# Mutational analysis of a minibinder against a Campylobacterales DUF3368 domain-containing protein

Target, the DUF3368 domain-containing protein: MALIISDTTTPIILAKTNHLNLLSNFVETVYIPPAVKRELSQKNDGVKEAIERVGFIKVKEISDQNILDEVTSANLDRGEIEAISLALETGLDLIIDERLGRRYAQSKNINIMGLLGILKINLVNGFISYVELLYMLEEFKEVGFRLNPRLEKSFLDSVVGLK

Starting minibinder, 69 residues: MSLLEMVKDEEAKEKLKKKLKEIFKKITGYKDVRVVVFEDEGIVHIRFKAKNDKGDRLEVMIEIPVPEN

The two are predicted to dock like this:
Amino acid sequence: MALIISDTTTPIILAKTNHLNLLSNFVETVYIPPAVKRELSQKNDGVKEAIERVGFIKVKEISDQNILDEVTSANLDRGEIEAISLALETGLDLIIDERLGRRYAQSKNINIMGLLGILKINLVNGFISYVELLYMLEEFKEVGFRLNPRLEKSFLDSVVGLK
Amino acid sequence: MSLLEMVKDEEAKEKLKKKLKEIFKKITGYKDVRVVVFEDEGIVHIRFKAKNDKGDRLEVMIEIPVPEN
């Protein structure tokens, strides 16, 4: 099973907090589009090296130019355009957190999730405890994850019954 | 203001984390320190993660049961 990541934010947060394993707990392979790999390569913060070291994160090229042309018209950033195009081409689930990109992907019936969804899947499958989830969420905030307090409360309410 | 009240108020929590970080640096000599604080079911969880210029790492976890009243 595999999924696609649409931006650099999720891999940066997971790499900086040393929690990239949250992805490999439930998928065998994570694909990133070329644009996301290029953005990660231009940062000098060790994240690219951490991502390459784990072995399950791979670059995947878009092969369907018709799909790519259609998505390019959606006025999204390049990483999102490429990731959504890959999701349409492959049928794989997509990690995407930016509001307009999420709306576009949903309009195309792509299954989407965000960083909070990754935490929830790990909790549901027993890879992490509820206290570990709380701890990780706070660690994510320390490295730049921005989370609306109402969304945070709603998320925590949705998972408290699973502990 | 009680510990529980400090952790539940975001502004007070940030001030608490800053003070905890400063104290931890002074006691341990580590300069690169991160502090995480949250409450769950009447327990305040505090974790320090620190490293020095040599790459040595220190992690300390504290759990403080607090009454709600």

The site centres on a target helix with a hydrophobic stretch (Tyr130, Val131, Leu134, Tyr135) followed by an acidic one (Glu138, Glu139, Glu142). The starting binder covers it with Val36, Phe38 and Asp40 from strand 1 and His45 and Arg47 from strand 2. Binder Lys13, Lys49 and Lys17 pair with target Glu138, Glu139 and Glu142, respectively, and binder Asp40 and Glu41 with target Lys163.

All structures and binding effects are predictions from computer-generated interfaces, not measurements. Mutations refer to the binder, and each variant is made from and compared with the best design so far.

## Round 1

According to the structural model, p.Phe38Ala/p.Glu41Leu decreases binding. The variant cannot be placed reliably on the target. It lacks both the ring that lay against target Val131, Leu134, Tyr135 and Glu138 and the loop carboxylate that paired with target Lys163; either loss could be responsible.

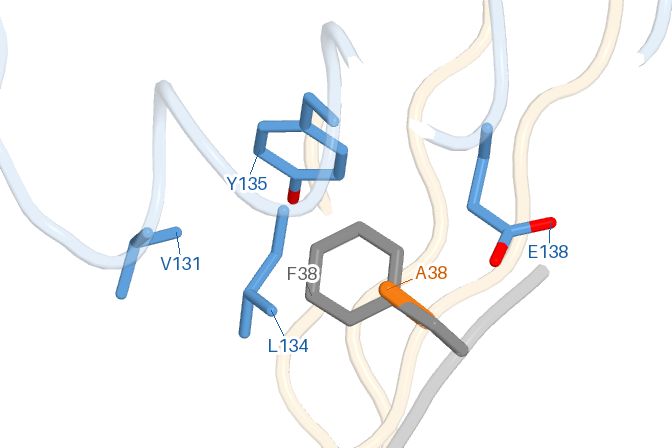
Binder p.Phe38Ala, with the old side chain in gray, the new one in orange, and target Val131, Leu134, Tyr135 and Glu138 in blue. In every panel, a dashed line is a polar contact in that particular model; the description keeps to bonds found in a majority of the models.

## Round 2

Per the model, p.Asp40Tyr/p.Arg47Phe probably does not alter affinity much. Tyr40 gives up the salt bridge to target Lys163 but reaches Val131, and Phe47 rests against target Tyr135 as arginine did. Elsewhere, binder Lys13 releases target Glu138, while binder Arg34 and Lys49 gain contacts. These changes may offset one another, and the starting design is retained.

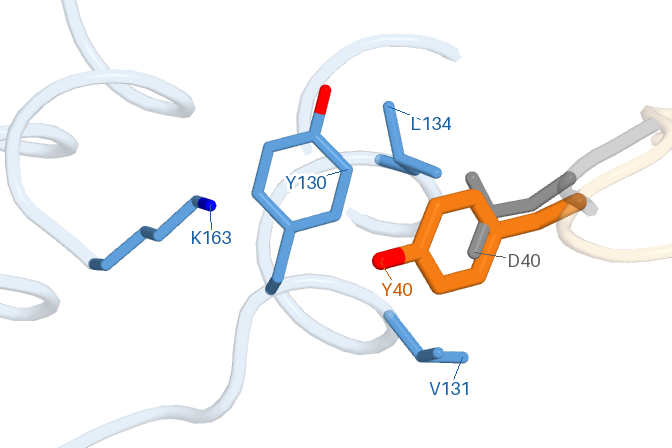
Binder p.Asp40Tyr with target Tyr130, Val131, Leu134 and Lys163.

## Round 3

If the binder takes on p.Val37Ala/p.Met61Ile, its predicted engagement with the target will likely be enhanced. Direct contacts explain little: position 37 on strand 1 grazes target Glu138 before and after, and Ile61 on strand 3 only brushes target Tyr135. A new salt bridge between binder Arg47 and target Glu139 suggests that the sheet settles differently. Both mutations are carried forward.

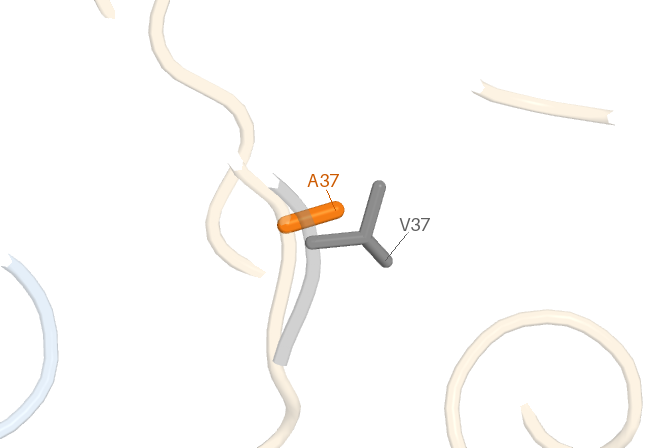
Binder p.Val37Ala, with no target residue near enough to draw.

## Round 4

With p.Asp40Tyr/p.Arg47Phe on this new background, the binder is expected to bind about as tightly. Tyr40 again exchanges target Lys163 for Val131. Phe47 stays against target Tyr135 and Glu139 but cannot form arginine's salt bridge. Added nonpolar contact may simply balance the lost charge pairs, and the mutations are not kept.

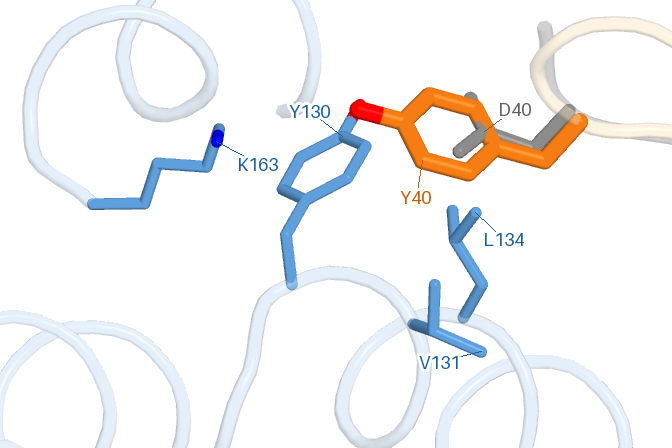
Binder p.Asp40Tyr beside target Tyr130, Val131, Leu134 and Lys163.

## Round 5

According to the structural model, p.Arg47Glu greatly decreases binding. Arg47 lay along target Tyr135 and paired with Glu139, whereas the variant has no dependable bound arrangement. A carboxylate here is probably repelled by the target's acidic stretch.

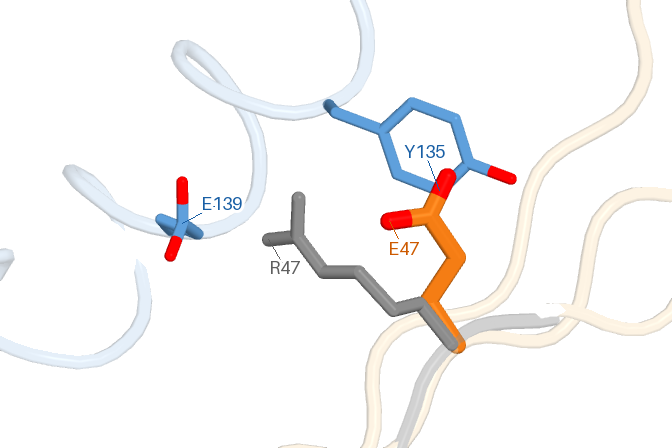
Binder p.Arg47Glu, overlaid on the earlier design's pose, with target Tyr135 and Glu139.

## Round 6

Per the model, p.Lys17Glu probably lowers affinity sharply. Lys17, on helix 2, formed a salt bridge with target Glu142, and no well-defined complex emerges after the charge reversal. Attraction has presumably become repulsion, at a spot where binder Glu14 already places a negative charge.

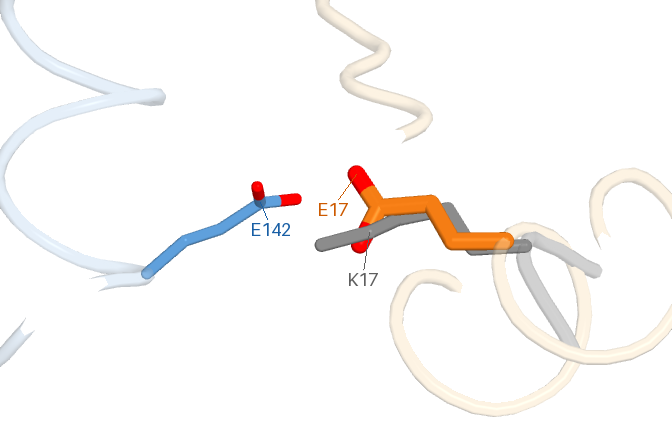
Binder p.Lys17Glu with target Glu142.

## Round 7

If the binder takes on p.Phe38Trp/p.Lys49Glu, its modelled engagement will likely be severely impaired. Its placement on the target becomes uncertain. Tryptophan may be too large for the space Phe38 fills beside target Leu134 and Tyr135, and Glu49 may repel target Glu139, the former partner of Lys49. The effects cannot be separated.

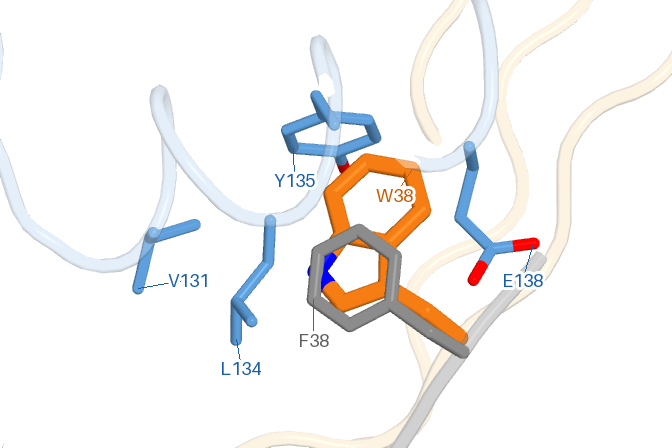
Binder p.Phe38Trp, overlaid on the earlier design's pose, with target Val131, Leu134, Tyr135 and Glu138.

## Round 8

With p.Asp40Lys, the binder is expected to bind far less tightly. Asp40 touched target Tyr130 and Leu134 and paired with Lys163; the variant yields no trustworthy complex. Because the Tyr40 variants tolerate losing that salt bridge, the likelier cause is the positive charge introduced near target Lys163.

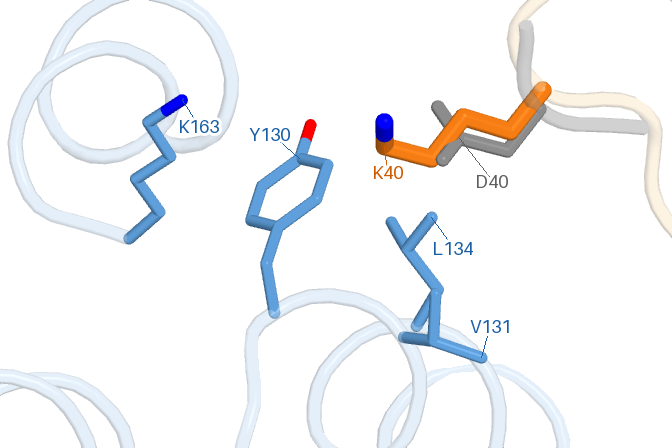
Binder p.Asp40Lys with target Tyr130, Val131, Leu134 and Lys163.

## Round 9

According to the structural model, p.Val36Ala/p.Lys49Ser decreases binding. Both shorter side chains withdraw from target Glu139: Ala36 no longer reaches it, and Ser49 makes a glancing contact where lysine made a salt bridge. A new pairing of binder Lys21 with target Glu142 apparently does not compensate.

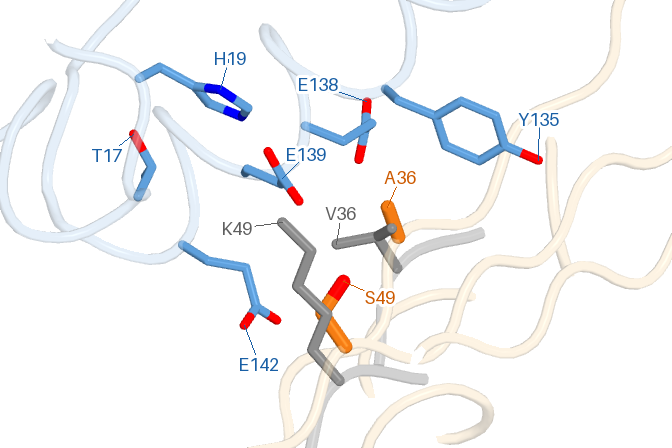
Binder p.Val36Ala/p.Lys49Ser with target Thr17, His19, Tyr135, Glu138, Glu139 and Glu142.

## Round 10

Per the model, p.Lys17Arg/p.Ile61Trp probably lowers affinity. Arg17 keeps the positive charge yet loses the salt bridge to target Glu142, and Trp61, despite its size, still only skims target Tyr135. Binder Arg47 also loses its salt bridge to target Glu139. The larger side chains may shift the binder, though neither is tested alone.

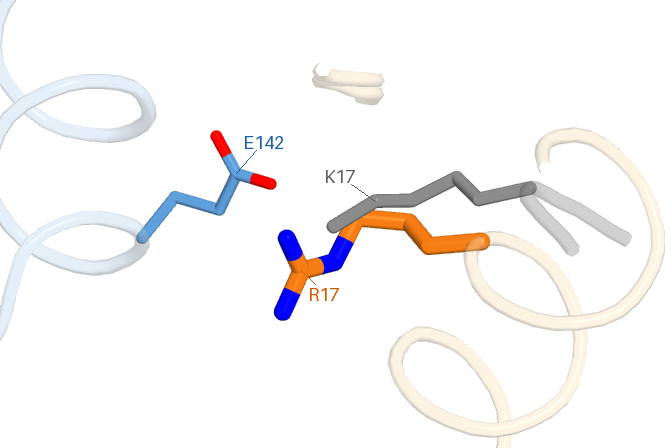
Binder p.Lys17Arg with target Glu142.

## Round 11

If the binder takes on p.Arg47Met, its predicted engagement will likely be enhanced. Met47 keeps arginine's contact with target Tyr135 and Glu139, without the salt bridge. Nearby, binder His45 leaves target Val131 and forms a hydrogen bond to Tyr135. A flexible, nonpolar side chain may suit the tyrosine ring better than a charged one that is costly to shield from water. The mutation is carried forward.

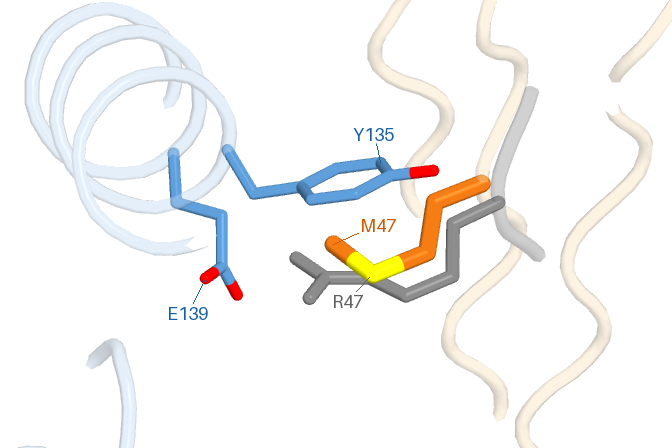
Binder p.Arg47Met with target Tyr135 and Glu139.

## Round 12

With p.Val36Tyr/p.Phe38Ile, the binder is expected to bind less tightly. Tyr36 reaches further than valine and hydrogen-bonds to target Glu142, but binder Lys17 loses its salt bridge to that residue. Ile38 touches target Val131 and drops Glu138, and binder Arg34 loses a hydrogen bond to the target Lys16 backbone. The lost polar contacts or the missing ring at position 38 may outweigh the gains.

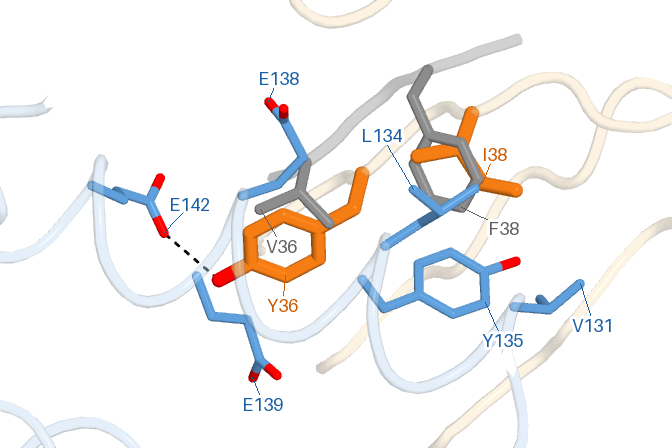
Binder p.Val36Tyr/p.Phe38Ile with target Val131, Leu134, Tyr135, Glu138, Glu139 and Glu142.

## Round 13

According to the structural model, p.Asp40His/p.Glu63Lys increases binding. His40 forgoes the salt bridge to target Lys163 and contacts Tyr130 as well as Leu134. Position 63, on strand 3, only grazes target Tyr135 in either form, but its charge reversal may suit the acidic site at longer range. Either mutation could account for the gain, and both are carried forward.

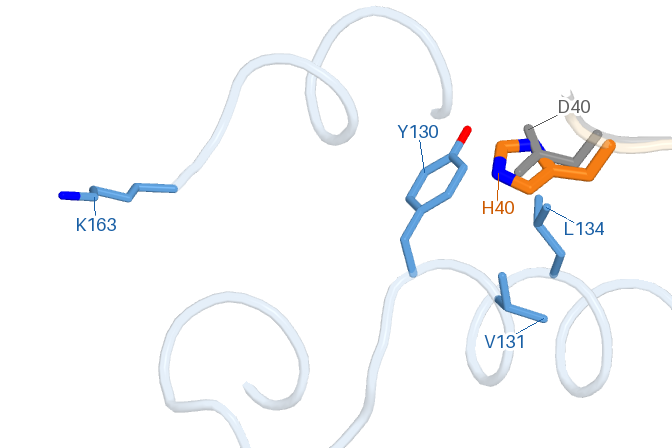
Binder p.Asp40His with target Tyr130, Val131, Leu134 and Lys163.

## Round 14

Per the model, p.Ala37His/p.His45Met probably lowers affinity greatly. The variant has no reliable binding mode. Methionine cannot reproduce the hydrogen bond from His45 to target Tyr135, and histidine may crowd position 37, where alanine scarcely met target Glu138. Either could explain the decline.

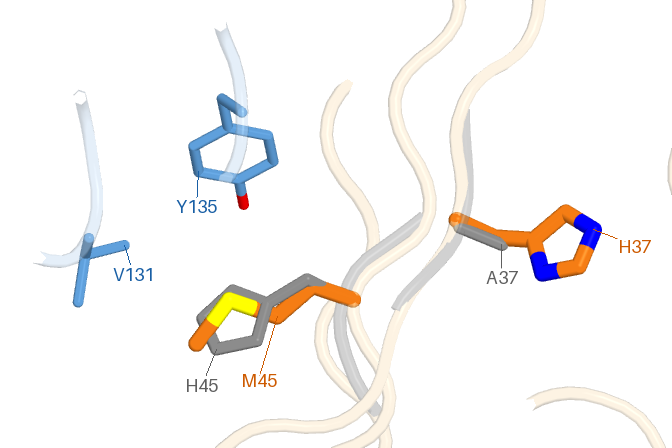
Binder p.Ala37His/p.His45Met with target Val131 and Tyr135.

## Round 15

If the binder takes on p.Lys21Arg/p.Ile23Ala, its modelled engagement will likely be roughly preserved. Neither helix 2 position had a persistent target contact. Ala23 still has none, while Arg21 forms a salt bridge with target Glu142, perhaps adding little because binder Lys17 already pairs with it. The mutations are not kept.

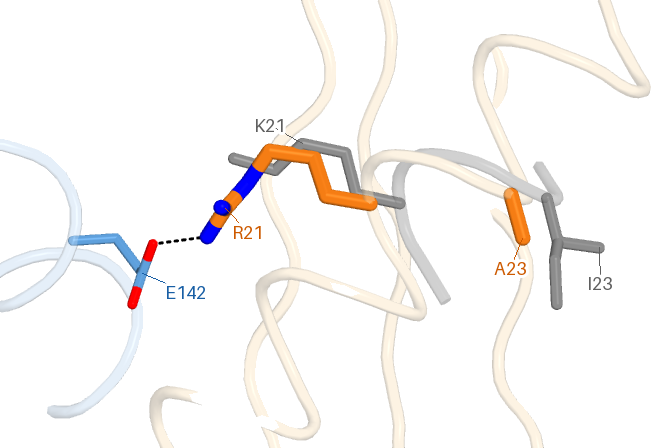
Binder p.Lys21Arg/p.Ile23Ala with target Glu142.

## Round 16

With p.Arg34His, the binder is expected to bind about as tightly. Arg34, on strand 1, touched target Val143 and hydrogen-bonded to the target Lys16 backbone; His34 merely brushes target Glu142 and Val143. A new hydrogen bond from binder Lys49 to the target Thr17 backbone may compensate. Arg34 is retained.

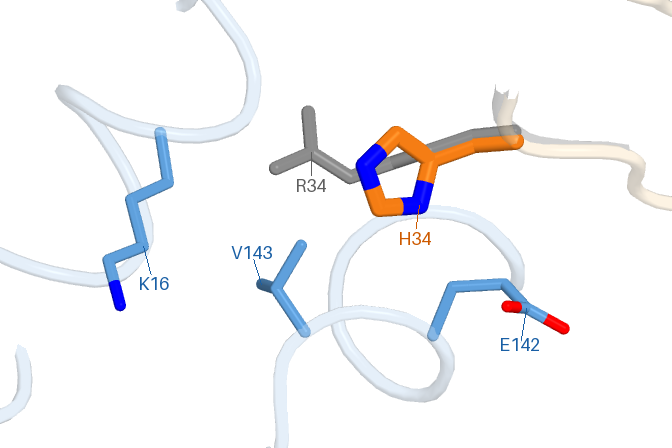
Binder p.Arg34His with target Lys16, Glu142 and Val143.

## Final design and target preferences

Best design overall: MSLLEMVKDEEAKEKLKKKLKEIFKKITGYKDVRVVAFEHEGIVHIMFKAKNDKGDRLEVIIKIPVPEN

It carries p.Val37Ala/p.Asp40His/p.Arg47Met/p.Met61Ile/p.Glu63Lys and is predicted to bind far better than the starting design, with a confidently modelled interface.

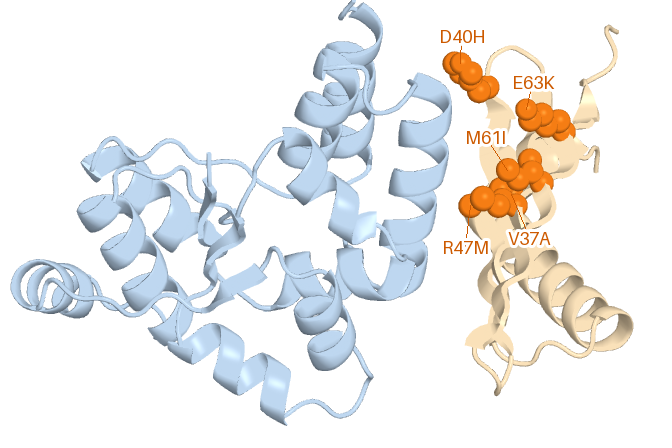
The final complex, with the target in pale blue, the binder in pale orange and the side chains that differ from the start as orange spheres.

The predictions favor a largely uncharged sheet surface over target Tyr130, Leu134 and Tyr135. On the binder, this means phenylalanine at 38, methionine at 47 and a hydrogen-bonding histidine at 45, flanked by Val36 and His40, with Ala37 and Ile61 at the margin. Of these, only Met47 is shown to help on its own; the others are inferred from contacts and paired mutations.

Around this surface, the predictions favor positive charges facing the acidic stretch, with binder Lys13, Lys49 and Lys17 meeting target Glu138, Glu139 and Glu142. Binder positions 21, 23 and 34 appear more tolerant. The clearest choices to avoid are glutamate at 17 or 47 and lysine at 40. Every paired mutation that replaces Val36, Phe38, His45 or Lys49 is also predicted to weaken binding, so these residues are safest left in place.